# Reading an antibody interface with an ester cyclase

The target is an ester cyclase from Actinomycetes, and the sequence used here may be one domain of it.

Target sequence: MSTQELRDFYLRYVELANKREFARMADFAHEEVVMNGTPVKMADMVAEFYKHVEAVPDLHWEIQDLVVEGDTIAARLVDTGTPVKEWNGLAPTGKSVSFTETAFYRVRDGKFKYMSYLMDTDSVRRQLAG

The binder is an antibody Fv, starting from: VH: QVQLQESGPGLVKPSETLSLTCTVSGHSIFSTLWHWVRQAPGKGLEWLGVISSSGVTFYNTPFTSRLTISVDTSKNQFSLKLSSVTAADTAVYYCARIFIPRSSHWGQGTLVTVSS VL: EIVLTQSPDFQSVTPKEKVTITCRASQSVNSDLHWYQQKPDQSPKLLIKHASGLASGIPSRFSGSGSGTDFTLTINSLEAEDAATYYCQQSNKFPYTFGQGTKLEIK

Co-folded model of the target and the binder:
Amino acid sequence: MSTQELRDFYLRYVELANKREFARMADFAHEEVVMNGTPVKMADMVAEFYKHVEAVPDLHWEIQDLVVEGDTIAARLVDTGTPVKEWNGLAPTGKSVSFTETAFYRVRDGKFKYMSYLMDTDSVRRQLAG
Amino acid sequence: QVQLQESGPGLVKPSETLSLTCTVSGHSIFSTLWHWVRQAPGKGLEWLGVISSSGVTFYNTPFTSRLTISVDTSKNQFSLKLSSVTAADTAVYYCARIFIPRSSHWGQGTLVTVSS
Amino acid sequence: EIVLTQSPDFQSVTPKEKVTITCRASQSVNSDLHWYQQKPDQSPKLLIKHASGLASGIPSRFSGSGSGTDFTLTINSLEAEDAATYYCQQSNKFPYTFGQGTKLEIK
Repeated sequence: MSTQELRDFYLRYVELANKREFARMADFAHEEVVMNGTPVKMADMVAEFYKHVEAVPDLHWEIQDLVVEGDTIAARLVDTGTPVKEWNGLAPTGKSVSFTETAFYRVRDGKFKYMSYLMDTDSVRRQLAG
Repeated sequence: QVQLQESGPGLVKPSETLSLTCTVSGHSIFSTLWHWVRQAPGKGLEWLGVISSSGVTFYNTPFTSRLTISVDTSKNQFSLKLSSVTAADTAVYYCARIFIPRSSHWGQGTLVTVSS
Repeated sequence: EIVLTQSPDFQSVTPKEKVTITCRASQSVNSDLHWYQQKPDQSPKLLIKHASGLASGIPSRFSGSGSGTDFTLTINSLEAEDAATYYCQQSNKFPYTFGQGTKLEIK
């Protein structure tokens, strides 16, 4: 895929997450991906997305920086939401949180094969603790 | 483009139940929290409560015994019922998406008058 | 419950003047304090988010400041269209609460 095609692919992926269209994840990821160094099934990746949006129903991913080189996509996002269930070990308060997520992806045969991400959960803890 | 529209009877008798529905268009009900706010004529804004698409609710303290907020995901709607109304419940009722830090979207509001 | 107290309740002001409205919270809301403008027969409109962030499409004459318990909305050169009621709102804890409102009129 060209640089522009990979950029457009990633934009559509983020849009899928924001629209909760997780049933279409097969358009973006292989049946098995390596996530943070560990092989996982796409179904388990989807289940994790559902856990996040159940705990944080208004969770929203906003791209801040997007870099593409070769088959590699690197992104910095700001994620926002208001937890209504226990999330990351923290009880909900009604307070909305805003935090950085960084991620690297490698695309093989037009779909994600390798994914590595980090969420700034220390910032979330501080925001919810008060 | 997100749009919210309140609907329901504009006149309710004392002691009866006030019932309103908010129809959401241009956005899925699943991706945010949905709020009800009211404003008595000539008065300030009063937050009533919030619901998630999974049915988790929080109500403002004075309303915990009379207020029910519900969601119908198949219709992309959420609803408000306020029981045992009095003249003090006369207000413009707003449904809203209060999604701070990013955005805030409000319906145009509907006046509900409690009168014999 | 977090009570928000605005000052003044009402102010009559001359165009082009600077206007300051304050909001005091009964306990710290950190920076989870927002400002709305409401014109007659209209829904509230978000002006300032998180104490100081200008909302999309809002003129730069509006600004906000503060943290913790004391917050200020400033209009740096009042225009006739700014005649409205202004509300602060906190989102630090449920239940969300609003200040009682400040009505601005143009002389």

The site consists mostly of loops. It includes R20, the P57–D58 pair, T82, V84, K85 and the stretch from P92 to S96, along with strand residues such as H60 and S98 and helical ones such as N18.

Binder residues carry H: for the heavy chain or L: for the light chain, and target residues have no prefix. Numbering runs sequentially along each chain. Every structure and outcome here is a computational prediction, and none comes from an assay. Each mutant is built on and compared with the reference, the best design so far.

## 1. H:L33T and L:N92Y

With H:L33T and L:N92Y, the binder is predicted to underperform the reference. In CDR-H1, H:L33 rests against P57, D58, T82 and V84, while L:N92 in CDR-L3 only grazes T93, G94 and K95. The mutant cannot be placed reliably, so its contacts are unknown. Losing leucine's nonpolar bulk is a plausible cost, but the two replacements cannot be judged separately. The starting design remains the reference.

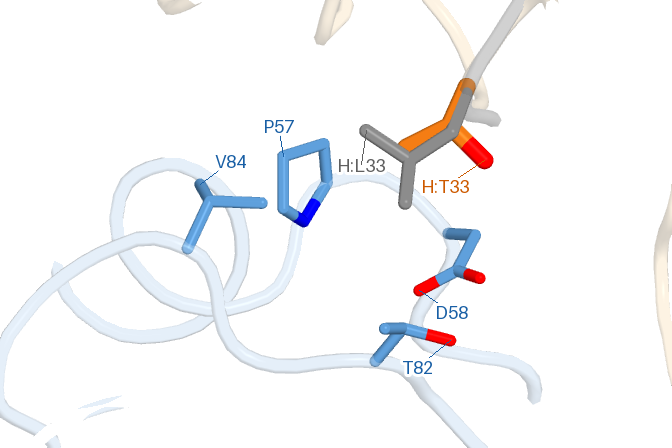
H:L33T near P57, D58, T82 and V84, with the old side chain gray, the new one orange and target residues blue. Each close-up shows one of several predicted models, with close polar atoms joined by dashes; the description keeps to bonds found in a majority of the models.

## 2. L:F94T

For L:F94T, the call is that predicted binding is down. L:F94, in CDR-L3, forms a backbone-to-backbone hydrogen bond with T93 and lies against G94. Glycine leaves its backbone exposed, offering a flat surface that a ring can cover better than a small threonine. That explanation is an inference, since the mutant has no dependable pose. The phenylalanine stays.

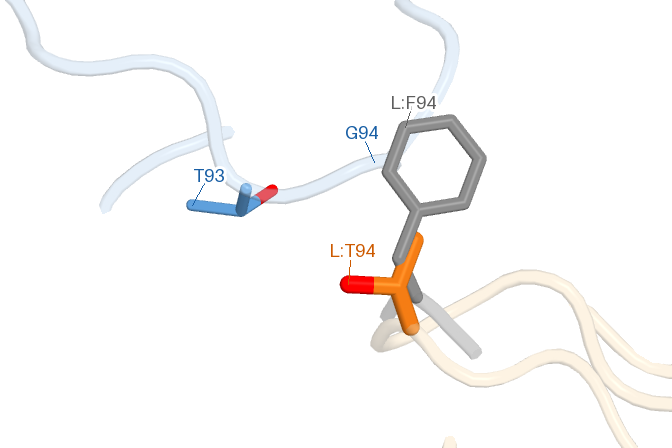
L:F94T beside T93 and G94, with the mutant laid onto the earlier design's pose.

## 3. H:S31N and H:L33V

The modelled interface with H:S31N and H:L33V is likely on a par with that of the reference. H:N31 keeps the contact with R20 and adds a hydrogen bond to the backbone of N18. The shorter H:V33 retains only P57 among leucine's partners, while H:V56 picks up K85. Gains and losses may cancel, and neither replacement is carried forward.

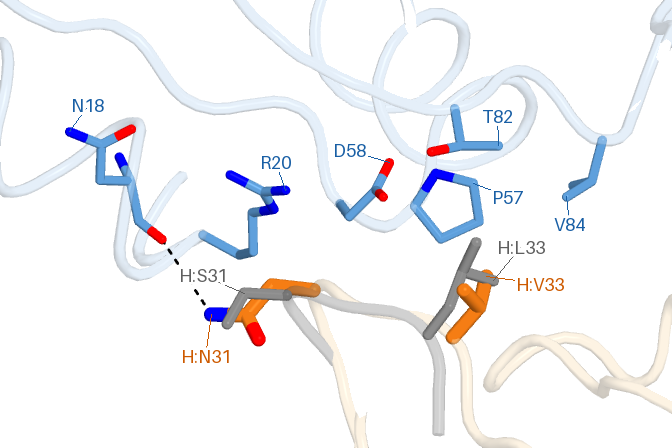
H:S31N and H:L33V with N18, R20, P57, D58, T82 and V84.

## 4. H:I100P

Relative to the reference, H:I100P makes the computed interaction stronger. This CDR-H3 position gives up its backbone hydrogen bond to S96, and the proline has no lasting target contact. However, neighbouring H:P101 now meets S96, and H:V56 meets K85. Proline restricts the backbone, so it may help by holding the loop in a suitable shape. This mutant becomes the reference.

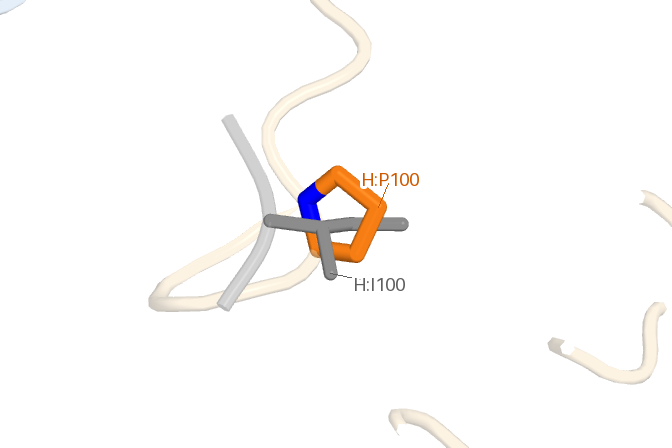
H:I100P, with no target residue close enough to be drawn.

## 5. H:P101R

With H:P101R, the binder is predicted to outperform the reference by a wide margin. The proline touches T80 and S96, whereas the arginine lies along S96, V97 and S98 and hydrogen-bonds to the backbone of S96. In CDR-H1, H:F30 gains contacts with R20 and Y50, and the backbone of H:S31 bonds to R20.

Arginine's reach and hydrogen bonding probably suit this stretch, enough to outweigh the nearby positive charge of K95. The replacement joins H:I100P in the reference.

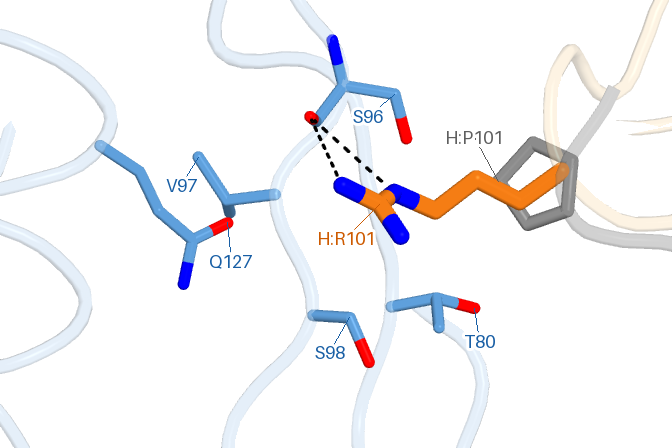
H:P101R with T80, S96, V97, S98 and Q127.

## 6. L:Y96N

For L:Y96N, predicted binding is sharply down. The CDR-L3 tyrosine sits against G94 and hydrogen-bonds to its backbone, while asparagine makes no persistent contact. Asparagine can form hydrogen bonds too, but it is probably too short to deliver one here, and it has no ring to cover the glycine. The tyrosine stays.

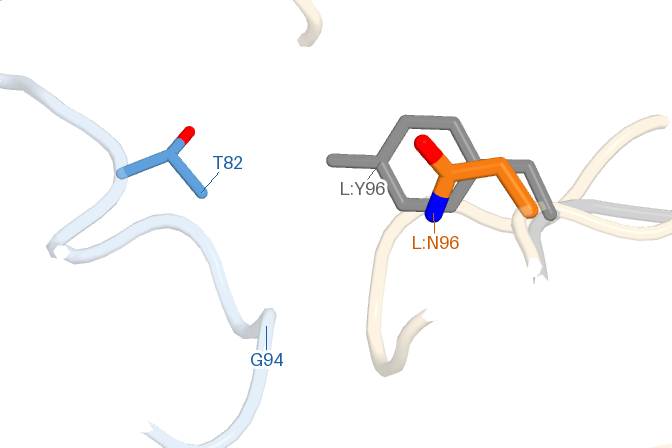
L:Y96N with T82 and G94.

## 7. H:F99E

The computed interface for H:F99E is likely equal to that of the reference. In CDR-H3, the phenylalanine leans on D58, which the glutamate only brushes. Trading a ring for a negative charge near an aspartate looks costly, so the level result suggests that this contact contributes little. The reference is unchanged.

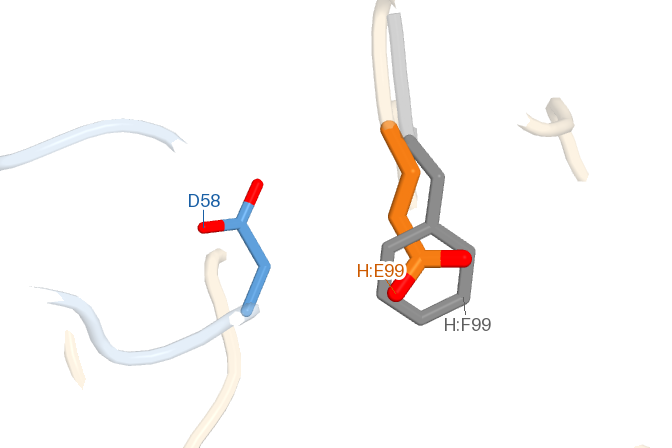
H:F99E beside D58.

## 8. H:F30S and H:T32G

Relative to the reference, H:F30S and H:T32G together strengthen the predicted interaction. H:F30 lies against R20 and Y50, whereas serine only skims K19, R20 and P57. H:G32 preserves threonine's backbone-to-backbone hydrogen bond with P57. The bond from H:S31 to R20 is lost, as is a contact between H:P100 and S96.

These thinner contacts do not explain the gain. Smaller side chains may let CDR-H1 settle with less strain, but neither replacement can be credited alone. Both enter the reference.

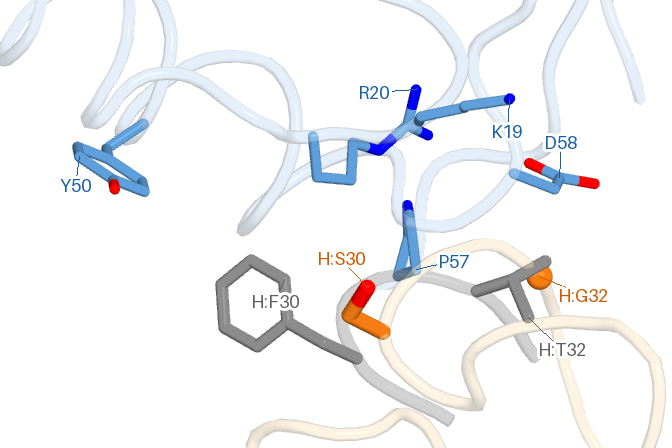
H:F30S and H:T32G with K19, R20, Y50, P57 and D58.

## 9. H:I98L

With H:I98L, the binder is expected to perform like the reference. The CDR-H3 isoleucine scarcely reaches D58, and leucine has no stable target contact. Nearby, H:F99 gains a contact with H60 and H:R102 gains one with T80, without a net benefit. This marginal position seems to accept either isomer, and the isoleucine stays.

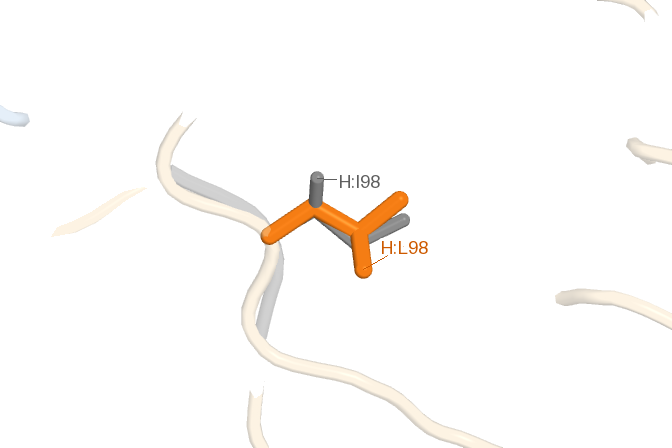
H:I98L, with no target residue near enough to appear.

## 10. H:G32R and L:S91D

The call for H:G32R with L:S91D is that modelled binding is down. Position H:32 exchanges its backbone bond with P57 for a hydrogen bond to the backbone of N18, and it brings a positive charge close to R20. L:D91, like the serine before it, only grazes G94, K95 and S96. At S96, H:P100 gains a contact and H:R101 trades packing for a hydrogen bond.

The lost P57 bond and charge repulsion are plausible causes, although the aspartate may contribute. Neither replacement is kept.

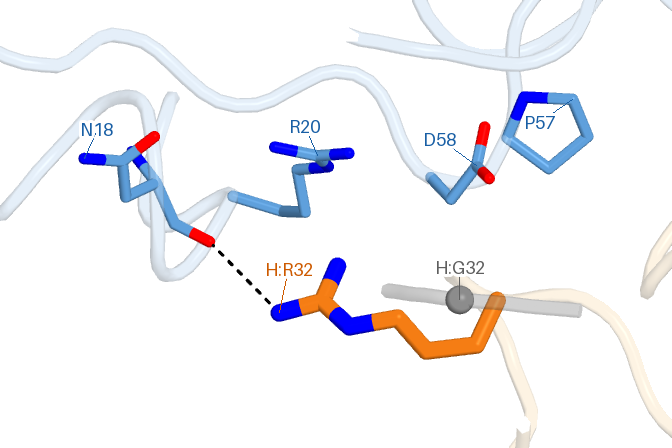
H:G32R with N18, R20, P57 and D58.

## 11. H:F99T

The predicted interface for H:F99T likely matches that of the reference. Threonine loses the contact with D58 and finds no regular partner, while H:P100 gains a contact with S96. Together with H:F99E, this suggests that the ring is dispensable. The reference stays as it is.

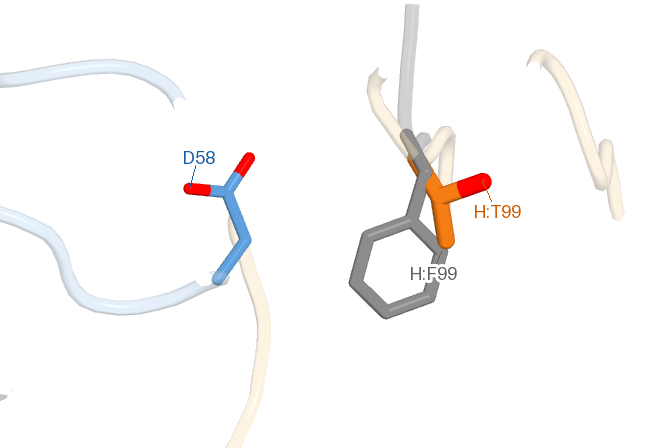
H:F99T beside D58.

## 12. H:F58H and H:R102D

Relative to the reference, H:F58H and H:R102D make the computed interaction neither stronger nor weaker. In CDR-H2, H:F58 touches V84 and P92. Histidine loses P92 but keeps V84 and hydrogen-bonds to its backbone. In CDR-H3, aspartate gives up arginine's contact with H60, and H:R101 no longer rests on S96. The new bond may offset the losses, or all these changes may be minor. The pair is not carried forward.

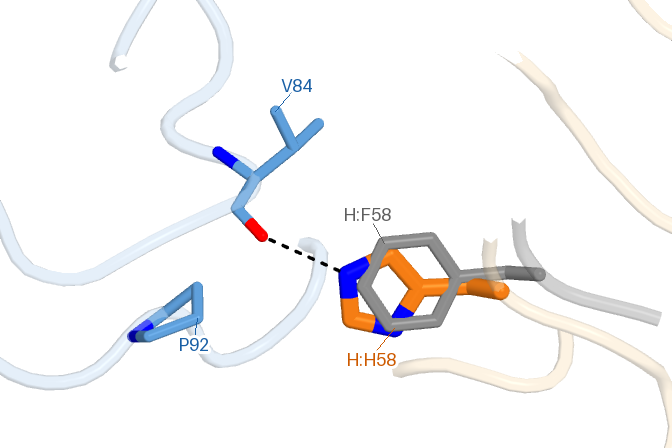
H:F58H with V84 and P92.

## 13. H:L33F and H:S52T

With H:L33F and H:S52T, the binder is predicted to fall far short of the reference. H:F33 still meets P57, D58, T82 and V84, and H:T52 in CDR-H2 still meets P57. However, H:V56 loses V84 and K85, while H:P100 gains S96 and L:K93 gains T93.

Both replacements add bulk beside P57, so crowding may push CDR-H2 away from the target. Keeping the same partners does not guarantee the same fit. Neither replacement is kept.

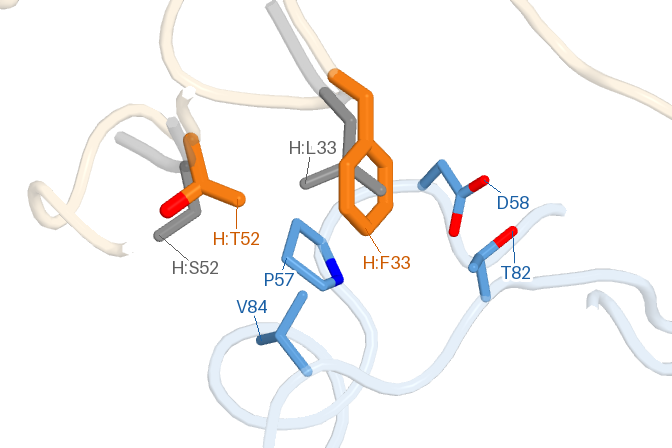
H:L33F and H:S52T with P57, D58, T82 and V84.

## 14. H:S30A

For H:S30A, predicted binding is flat. Alanine settles against R20, where serine makes only glancing contact with K19, R20 and P57. The hydroxyl therefore seems unnecessary, and either small residue serves. The reference keeps serine.

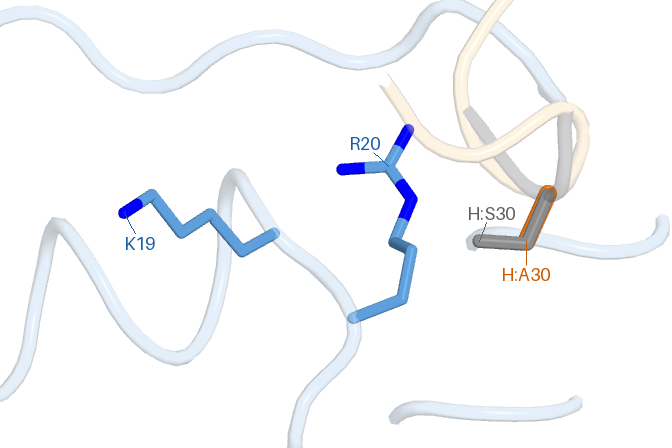
H:S30A with K19 and R20.

## 15. H:L33Y and L:F94W

The modelled interface with H:L33Y and L:F94W is likely far worse than that of the reference. H:Y33 keeps leucine's partners and adds hydrogen bonds to the backbones of T82 and P83. L:W94 keeps the backbone bond with T93 and covers T93 as well as G94. Elsewhere, H:P100 gains S96 and H:V56 loses K85.

These mostly richer contacts do not account for the large drop. An aromatic ring at H:33 may be too bulky, as mutant 13 also suggests, but the tryptophan could share responsibility. Neither replacement is kept.

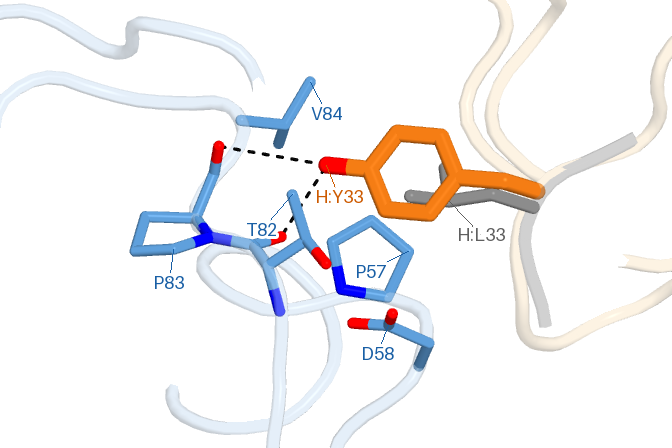
H:L33Y with P57, D58, T82, P83 and V84.

## The final design

The best design is mutant 8, which carries H:F30S, H:T32G, H:I100P and H:P101R with an unchanged light chain. It is predicted to bind far better than the start, and its interface is modelled with confidence.

Final sequence: VH: QVQLQESGPGLVKPSETLSLTCTVSGHSISSGLWHWVRQAPGKGLEWLGVISSSGVTFYNTPFTSRLTISVDTSKNQFSLKLSSVTAADTAVYYCARIFPRRSSHWGQGTLVTVSS VL: EIVLTQSPDFQSVTPKEKVTITCRASQSVNSDLHWYQQKPDQSPKLLIKHASGLASGIPSRFSGSGSGTDFTLTINSLEAEDAATYYCQQSNKFPYTFGQGTKLEIK

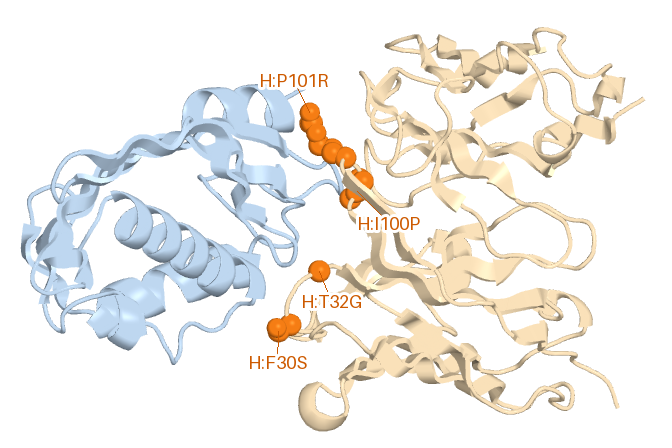
The whole final complex, with the target pale blue, the binder pale orange and side chains that differ from the start as orange spheres.

## What this target wants from a binder

The predictions favor a binder that engages the target's exposed backbone. In CDR-H3, they favor proline at H:100 followed by arginine at H:101, which reaches along S96 to S98. In CDR-L3, they favor the aromatic L:F94 and L:Y96 over G94, hydrogen-bonded to the backbones of T93 and G94 respectively. The salt bridge from L:D32 to K95 persists, although no mutant tests it.

Around P57, the favored arrangement is a small residue at H:30 together with glycine at H:32, a medium-sized nonpolar leucine at H:33 and serine at H:52. H:V56 and H:F58 cover the adjoining V84 patch. Positions H:98 and H:99 tolerate the replacements tried, as do H:58 and H:102 when changed together.

The predictions argue against short polar side chains at L:94 and L:96. With less certainty, because the evidence comes from paired replacements, they also argue against arginine at H:32 near R20 and against aromatic bulk at H:33.